The target is 5-carboxymethyl-2-hydroxymuconate isomerase from Rhodobacterales: MPHAELKYSADLNIDAPAVLRGIEQLILRHDGGAGACKGRAYPAAAFHHTHCLLTLSMLTKPHRDHAFTQALLADLRAELGRHLNQRCALSVGIQYSDDAYWTGEHIPDA

The starting binder is an antibody Fv, with each chain numbered sequentially: VH: EVQLQQSGAELVKPGASVKLSCTASGFTSNHIIIHWVKQRPEKGLEWIGRIFLLNSDTKYDPKFQDKATITADTSSNTAYLQLSSLTSEDTAVYYCAGRSAGYTLYWGQGTTLTVSS VL: DIQMTQSPASLSASVGETVTITCRASGNIKGLLAWYQQKQGKSPQLLVYNADELEDGVPSRFSGSGSGTQYSLKINSLQPEDFGSYYCQHELFFPWTFGGGTKLEIK

Structure prediction before any mutation:
């Protein structure tokens, strides 16, 4: 299950929900079996340099090789760019998780 | 200046094979994706498959899997579509479409293949 | 595989009219739907991606909408250059199948 963390300097005017939705759509376009991407945004009130950082976490899978990763990185960079109308430093990273990861639905006790 | 240049029209006999080419130029990155699309007269568009030029990874529509072979030469940024055991049903215009980043596709001019006895 | 059913197959309309073309997917495609325009003798051109996003340079009289299995392309105030064929395509799972197309002709 992918996770997206969008961290940016608060001097950027970003429509974070739209960015997070676009990130999920790109992941699905590259890998329709990826499932929902849980996204969150972190505007930084205290920062050094005007910047935007996206970190995407995904499970390692055999089809998520170098070419898959580079194509997805290129699309993620382009997607962030269409939502950024201000000059800034921009960084995008994909981190792959192995079997040291658990995910599931939390259902509260009645 | 992004361009996709396709090879010229082909007239071939049933039972033969043909190899169509698509050369990409002007892209600013090296992870180019090439899609192949078939269009028969009075028919719509059919997606055949796509290839990553970087590592030749391919995906096909299953209905083309025994008909089409998509390959690439990364040194020349060229993708190929080979069609085998040609029949009249293979008579069509074949397009390549390429991209590297974003949603914008750049289309080649199309290659007309005629299969005739 | 996901099948795309596009309707109508052909449509006659006059300049200035508003038309709507629809696509139904056989399964939920989660908004990963593109619309293409193809003029006679030309390569297809992307109009809309992700169901409702316009490609750069596409006039605002085009709009896409829909979710789940139901999608539409609306063309307001038709212009002479809008006549041609239109195709939807889903992009969720391979194969990325096209709809059957809609030929839009001048009345």
């Amino acid at each position: 299950m992918p996770h997206a963390e969008l961290k940016y300097s608060a001097d950027l005017n970003i429509d974070a929900p739209a960015v997070l939705r676009g990130i999920e759509q790109l992941i699905l376009r590259h890998d329709g079996g990826a499932g929902a991407c849980k996204g969150r945004a972190y505007p930084a009130a205290a920062f050094h340099h005007t910047h935007c950082l996206l970190t995407l976490s995904m499970l390692t899978k055999p089809h998520r090789d170098h070419a898959f990763t580079q194509a997805l990185l290129a699309d993620l960079r382009a997607e962030l760019g269409r939502h950024l109308n201000q000059r800034c430093a921009l960084s995008v990273g994909i981190q792959y998780s192995d079997d040291a990861y658990w995910t599931g639905e939390h259902i509260p006790d009645a | 200046e992004v361009q996709l240049q396709q090879s010229g029209a082909e007239l071939v006999k049933p039972g033969a094979s043909v190899k169509l080419s698509c050369t990409a130029s002007g892209f600013t990155s090296n992870h180019i994706i090439i899609h192949w699309v078939k269009q028969r007269p009075e028919k719509g568009l059919e997606w055949i498959g796509r290839i990553f030029l970087l590592n030749s990874d391919t995906k096909y529509d299953p209905k083309f899997q025994d008909k089409a072979t998509i390959t690439a030469d990364t040194s020349s940024n060229t993708a190929y579509l080979q069609l085998s055991s040609l029949t009249s049903e293979d008579t069509a215009v074949y397009y390549c479409a390429g991209r590297s980043a974003g949603y914008t596709l750049y289309w080649g001019q199309g290659t007309t293949l005629t299969v005739s006895s | 595989d996901i099948q795309m059913t596009q309707s109508p197959a052909s449509l006659s309309a006059s300049v200035g009219e508003t038309v709507t073309i629809t696509c139904r997917a056989s399964g939920n495609i989660k908004g990963l739907l593109a619309w293409y325009q193809q003029k006679q003798g030309k390569s297809p051109q992307l109009l809309v991606y992700n169901a409702d996003e316009l490609e750069d340079g596409v006039p605002s009289r085009f709009s896409g909408s829909g979710s789940g299995t139901q999608y539409s392309l609306k063309i307001n105030s038709l212009q002479p250059e809008d006549f041609g064929s239109y195709y939807c395509q889903h992009e969720l799972f391979f194969p990325w199948t096209f709809g059957g197309g809609t030929k839009l002709e001048i009345k």

All structures here are modeled, and every effect on binding is a prediction rather than a measurement.

Introducing light-chain Leu32Phe is predicted to lower binding sharply. In the starting design, which is the first baseline, this CDR-L1 leucine rests against the target's helical residues Leu28 and Arg29. The variant cannot be placed reliably on the target, so its contacts are unknown, but a rigid aromatic ring may fit poorly in the space that leucine fills. Leucine stays.

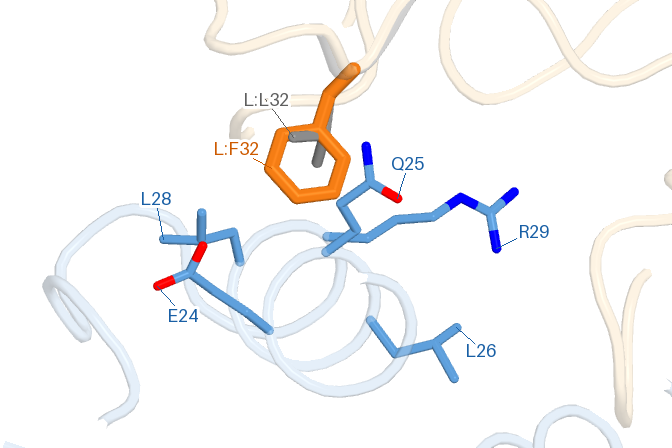
Light-chain Leu32Phe is overlaid on the baseline pose near target Gln25, Leu28 and Arg29, with the old side chain gray, the new one orange and target residues blue. Only one of the repeated predictions is pictured each time, with dashes for its possible hydrogen bonds; only those that persist from model to model count as bonds in the text.

Pairing light-chain Leu92Ser with Trp96Arg appears, in the model, to impair binding severely. In the baseline's CDR-L3, Leu92 lies against target Leu28 and Gly32, and Trp96 against target Arg29. No dependable complex emerges for the variant, which is dropped. Serine offers less nonpolar surface, and arginine could repel target Arg29, so either may contribute.

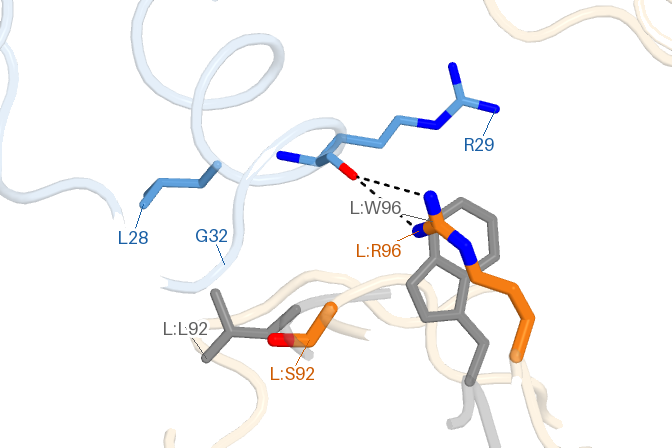
Light-chain Leu92Ser and Trp96Arg are shown with target Leu28, Arg29 and Gly32.

What heavy-chain His31Phe and light-chain Lys30Ile, Tyr49Asp and Leu92Ile together do to predicted binding is weaken it greatly. In the baseline, heavy-chain His31 meets target Gln70, and light-chain Leu92 covers target Leu28 and Gly32, while the other two residues only graze the target. The variant's position is too uncertain to trace the loss to any one mutation, and none is kept.

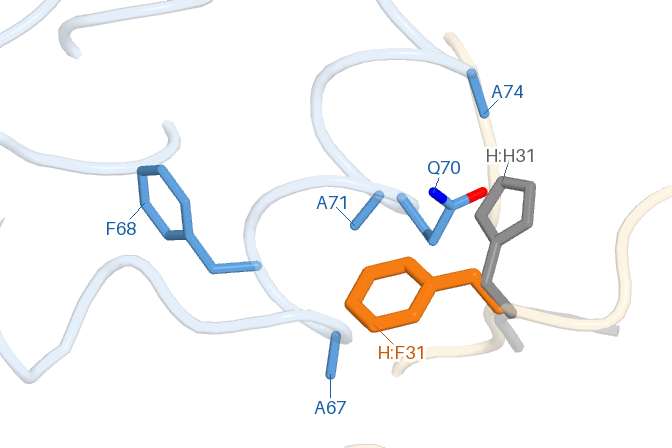
Heavy-chain His31Phe is overlaid on the baseline pose beside target Ala67, Gln70 and Ala71.

Here is the takeaway for heavy-chain His31Pro: predicted binding improves greatly. Proline keeps this CDR-H1 position's contact with target Gln70 and adds the neighboring Ala71. Its compact, nonpolar ring plausibly suits this alanine-rich helix face, and its restricted backbone may steady the loop. This variant becomes the baseline.

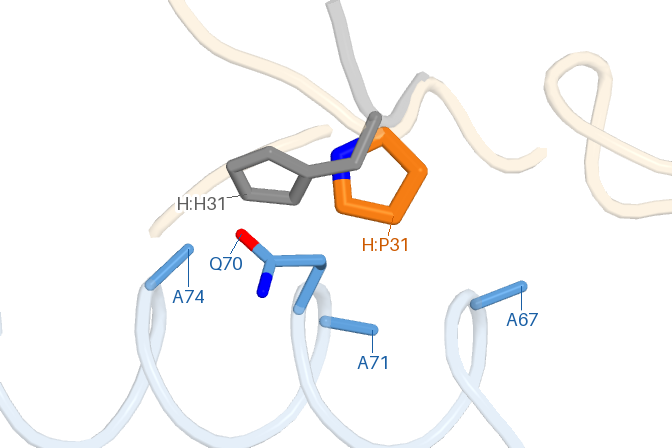
Heavy-chain His31Pro is shown with target Ala67, Gln70, Ala71 and Ala74.

If heavy-chain Leu54Tyr and Tyr103Arg are engineered into this binder, the target is expected to find it a much looser partner. In CDR-H2, position 54 shifts its contact from target Ala67 to His66. In CDR-H3, Arg103 still touches target Leu26 and forms a salt bridge with Glu79, but it loses tyrosine's packing on target Arg29 and sits near the positive charges of both Arg29 and Arg82. Heavy-chain Asp57 also comes against target Ala67, close to the acidic Asp65. Repulsion may outweigh the new salt bridge, and the baseline stands.

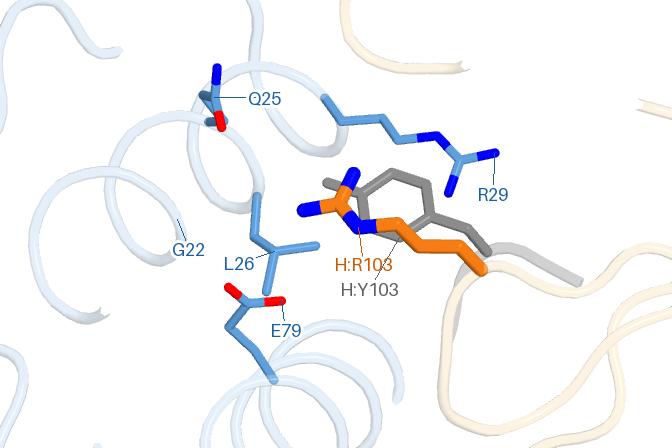
Heavy-chain Tyr103Arg is shown with target Leu26, Arg29 and Glu79.

Introducing heavy-chain Ile33His with light-chain Tyr49Ser, Asn50Pro and Phe93Ser is predicted to lower binding steeply. In the baseline, light-chain Asn50 hydrogen-bonds to target Gln25, and light-chain Phe93 lies over the target's Gly32 and Gly33 loop. The other two residues make only marginal contact. The variant has no trustworthy placement and is set aside. Proline lacks asparagine's amide side chain and serine lacks phenylalanine's broad face, so both are plausible causes.

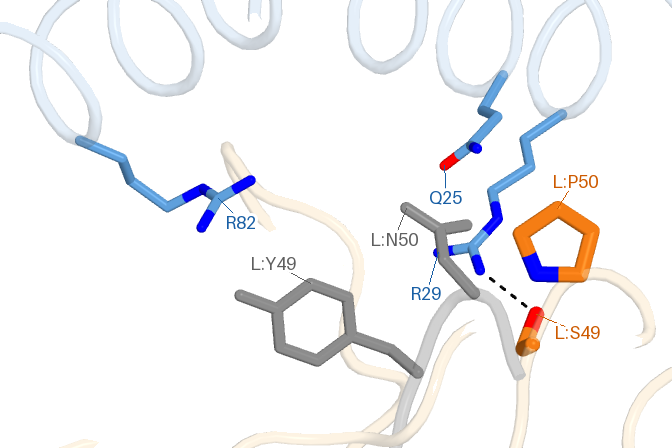
Light-chain Asn50Pro and Tyr49Ser are shown with target Gln25, Arg29 and Arg82.

Combining heavy-chain Asn55Asp and Ser100Val with light-chain Gly31Leu and Leu92Phe appears to have little effect on computed binding. Heavy-chain Asp55 gives up contact with target Ala67 and sits near the like-charged Asp65. Light-chain Phe92 keeps target Gly32 but loses Leu28, while the other mutated sites remain peripheral. Elsewhere, heavy-chain Asn30 reaches target Ala74, heavy-chain Arg99 no longer sits close to target Arg29, and hydrogen bonding to target Gln25 passes from light-chain Asn50 to the Lys30 backbone. Gains and losses may cancel, and the baseline is retained.

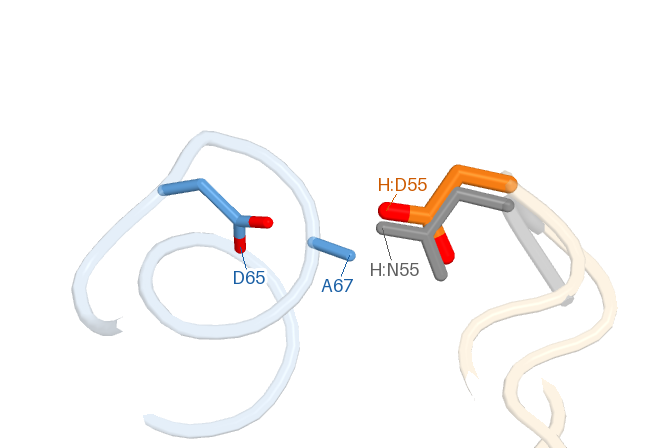
Heavy-chain Asn55Asp is shown with target Asp65 and Ala67.

What heavy-chain Arg99Lys and Tyr103Trp and light-chain Tyr49Phe and Trp96Asp jointly do to predicted binding is strengthen it. Heavy-chain Trp103 preserves packing on target Leu26 and Arg29, extends to Gln25 and hydrogen-bonds to Glu79, as suits a broad, uncharged ring with an NH donor. Heavy-chain Lys99 keeps the salt bridge to target Asp75 and now leans on Arg29, though their like charges remain close.

Light-chain Phe49, in the framework, settles against target Arg82, which tyrosine only brushes, whereas light-chain Asp96 loses steady contact with the target. New backbone hydrogen bonds join heavy-chain Gly102 to target Arg29 and light-chain Lys30 to target Gln25. All four mutations enter the baseline, although they need not all be helping.

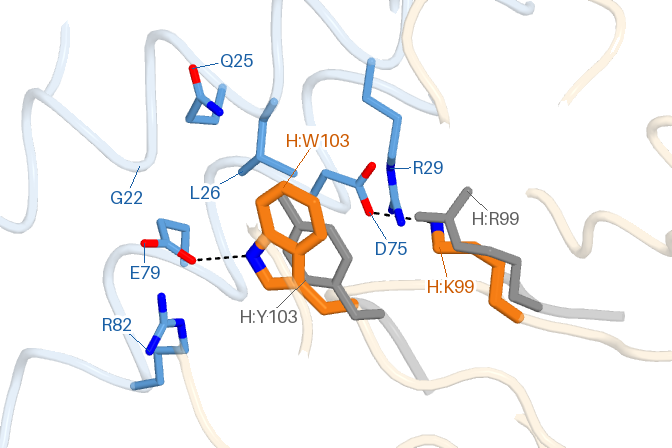
Heavy-chain Tyr103Trp and Arg99Lys are shown with target Gln25, Leu26, Arg29, Asp75 and Glu79.

The takeaway for heavy-chain Phe52Tyr with light-chain Asn50Glu is that modeled binding deteriorates badly. Heavy-chain Tyr52 retains target Ala67 and Ala71 and adds Phe68, and heavy-chain Asn30 gains a hydrogen bond to target Arg77. Light-chain Glu50 forms a salt bridge with target Arg82, but loses the hydrogen bond to Gln25 and approaches the acidic Glu79. That exchange, or the cost of burying tyrosine's hydroxyl, may outweigh the added contacts. Neither mutation is kept.

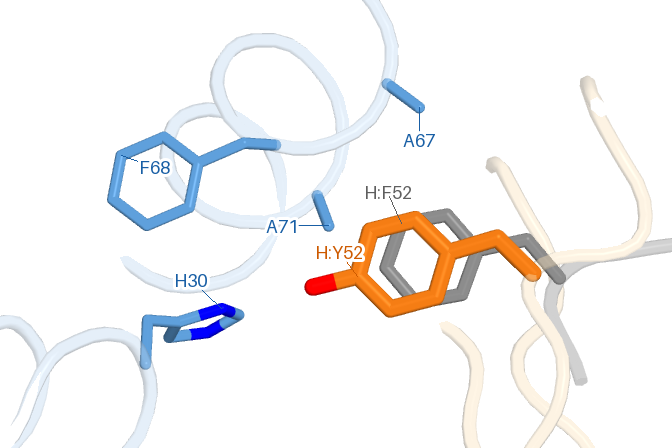
Heavy-chain Phe52Tyr is shown with target Ala67, Phe68 and Ala71.

If heavy-chain Ala101Ile and Trp103Phe are built into the baseline, the predicted result is a far looser partner. The model finds no convincing arrangement for this variant, and it is discarded. Isoleucine may be too bulky where heavy-chain Ala101 meets target Ala74, and phenylalanine cannot supply tryptophan's hydrogen bond to target Glu79.

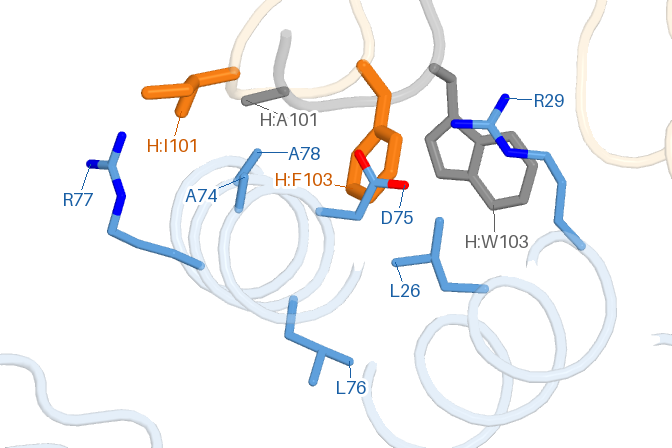
Heavy-chain Trp103Phe and Ala101Ile are overlaid on the baseline pose near target Leu26, Arg29, Ala74 and Asp75.

Introducing light-chain Leu32Ile is expected to lower binding. Both isomers touch target Gln25, Leu28 and Arg29, so the contacts do not explain the difference. Taken with the phenylalanine result, it suggests that the site depends on leucine's shape as well as its hydrophobicity. Leucine again stays.

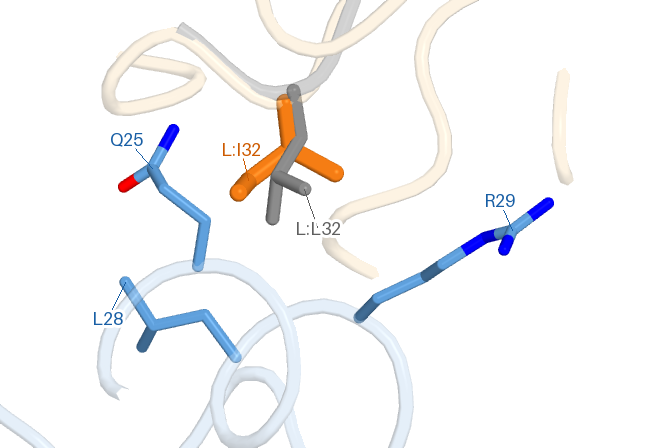
Light-chain Leu32Ile is shown with target Gln25, Leu28 and Arg29.

Heavy-chain Lys99Arg with light-chain Phe49Lys, Asn50Ala and Phe93Ile appears to impair predicted binding severely. The variant's binding geometry is unresolved, and the baseline holds. Arginine at heavy-chain 99 pairs with target Asp75 in earlier designs, which casts suspicion on the light chain. There, Lys49 could repel target Arg82, Ala50 lacks the amide that bonds to target Gln25, and Ile93 offers no flat ring to target Gly32.

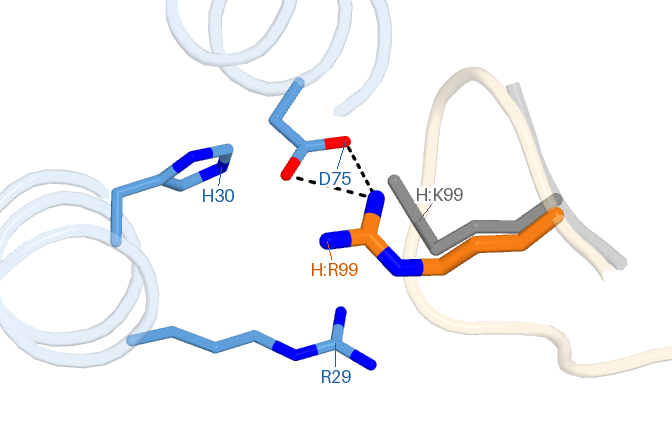
Heavy-chain Lys99Arg is shown with target Arg29, His30 and Asp75.

What heavy-chain Ser29Ala, Pro31Gly and Gly102Leu plus light-chain Asn50Lys do to computed binding is weaken it drastically. No reliable complex is obtained, and nothing is carried forward. Heavy-chain Ser29 scarcely reaches the target, but the set also removes the favorable proline and the amide that bonds to target Gln25. In the baseline, heavy-chain Gly102 makes backbone hydrogen bonds to target Arg29 and Asp75, an approach that may leave no room for leucine.

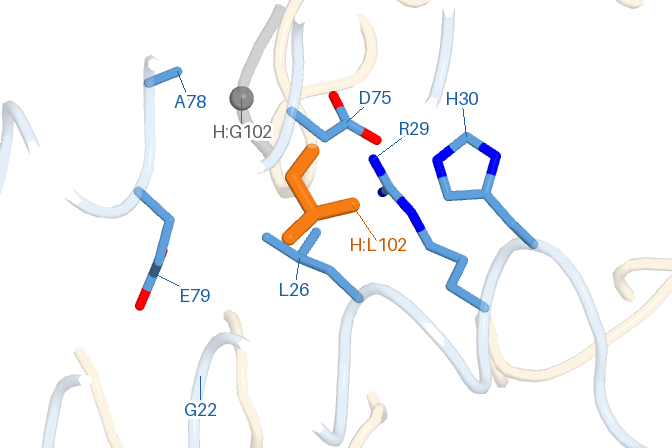
Heavy-chain Gly102Leu is overlaid on the baseline pose among target Leu26, Arg29, Asp75 and Glu79.

For heavy-chain Phe52Leu, Lys99Ile and Gly102Ser with light-chain Gly31Ala, the takeaway is that predicted binding deteriorates sharply. The variant cannot be positioned with any certainty and is rejected. Possible costs in the heavy chain include losing the aromatic ring over target Ala67 and Ala71, losing the salt bridge to target Asp75, and crowding at position 102. Light-chain Gly31 only skims target Gln25 in the baseline.

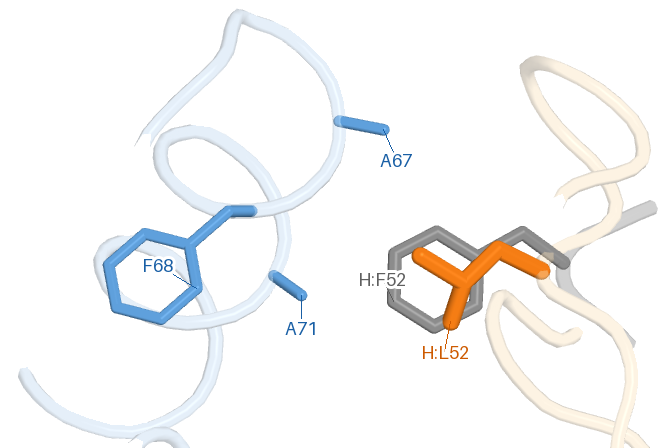
Heavy-chain Phe52Leu is overlaid on the baseline pose beside target Ala67, Phe68 and Ala71.

If light-chain Lys30Thr and Asp96Trp are engineered into this binder, the target is predicted to find it a tighter partner. Light-chain Thr30 keeps the backbone hydrogen bond to target Gln25 but loses contact with Leu28, while the restored light-chain Trp96 again lies against target Arg29. Backbone hydrogen bonding to that arginine passes from heavy-chain Gly102 to Trp103, and heavy-chain Lys99 stops packing against it. Renewed aromatic cover for the arginine is a plausible source of the gain, though the two mutations are not tested separately. Both are kept.

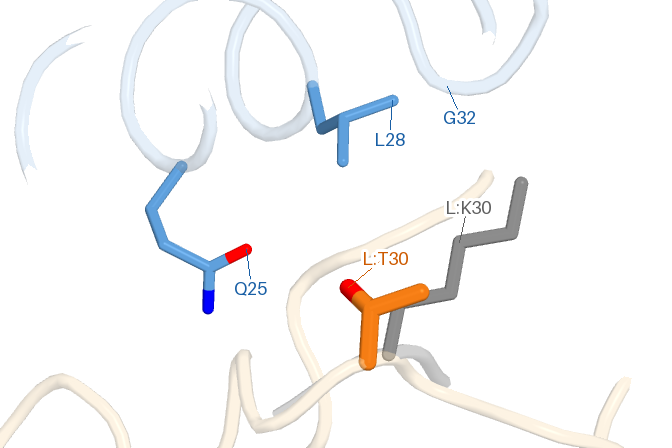
Light-chain Lys30Thr is shown with target Gln25, Leu28 and Gly32.

This last variant is the best overall and is predicted to bind far better than the starting design. It carries heavy-chain His31Pro, Arg99Lys and Tyr103Trp, and light-chain Lys30Thr and Tyr49Phe.

Its sequence is: VH: EVQLQQSGAELVKPGASVKLSCTASGFTSNPIIIHWVKQRPEKGLEWIGRIFLLNSDTKYDPKFQDKATITADTSSNTAYLQLSSLTSEDTAVYYCAGKSAGWTLYWGQGTTLTVSS VL: DIQMTQSPASLSASVGETVTITCRASGNITGLLAWYQQKQGKSPQLLVFNADELEDGVPSRFSGSGSGTQYSLKINSLQPEDFGSYYCQHELFFPWTFGGGTKLEIK

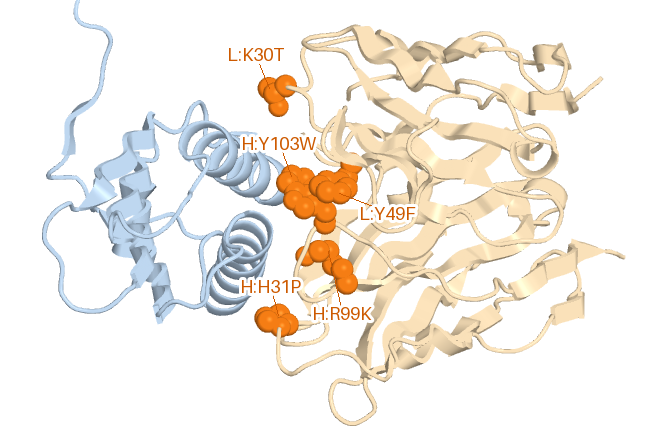
The whole final complex is shown with the target pale blue, the binder pale orange and the side chains that differ from the start as orange spheres.

The predictions favor a binder that surrounds target Arg29, with tryptophans at heavy-chain 103 and light-chain 96, leucine at light-chain 32 and a salt-bridging glutamate at light-chain 91. Along the target helix from Ala67 to Asp75, they favor close nonpolar packing by heavy-chain Pro31, Phe52 and Ala101, with heavy-chain Lys99 and the Gly102 backbone engaging the aspartate. Target Gln25 takes hydrogen bonds from light-chain Asn50 and the Thr30 backbone, while target Arg82 is met by the ring of light-chain Phe49 and the charge of Glu53.

The evidence is most direct for heavy-chain Pro31 and light-chain Leu32, whose positions are varied alone. The other preferences are inferred from grouped mutations and modeled contacts. On that footing, the predictions favor avoiding new positive charge near target Arg29 and Arg82, added bulk at heavy-chain 101 and 102, and replacement of light-chain Leu32 or Asn50. They also argue against gaining a salt bridge by placing a charged side chain beside a like charge on the target.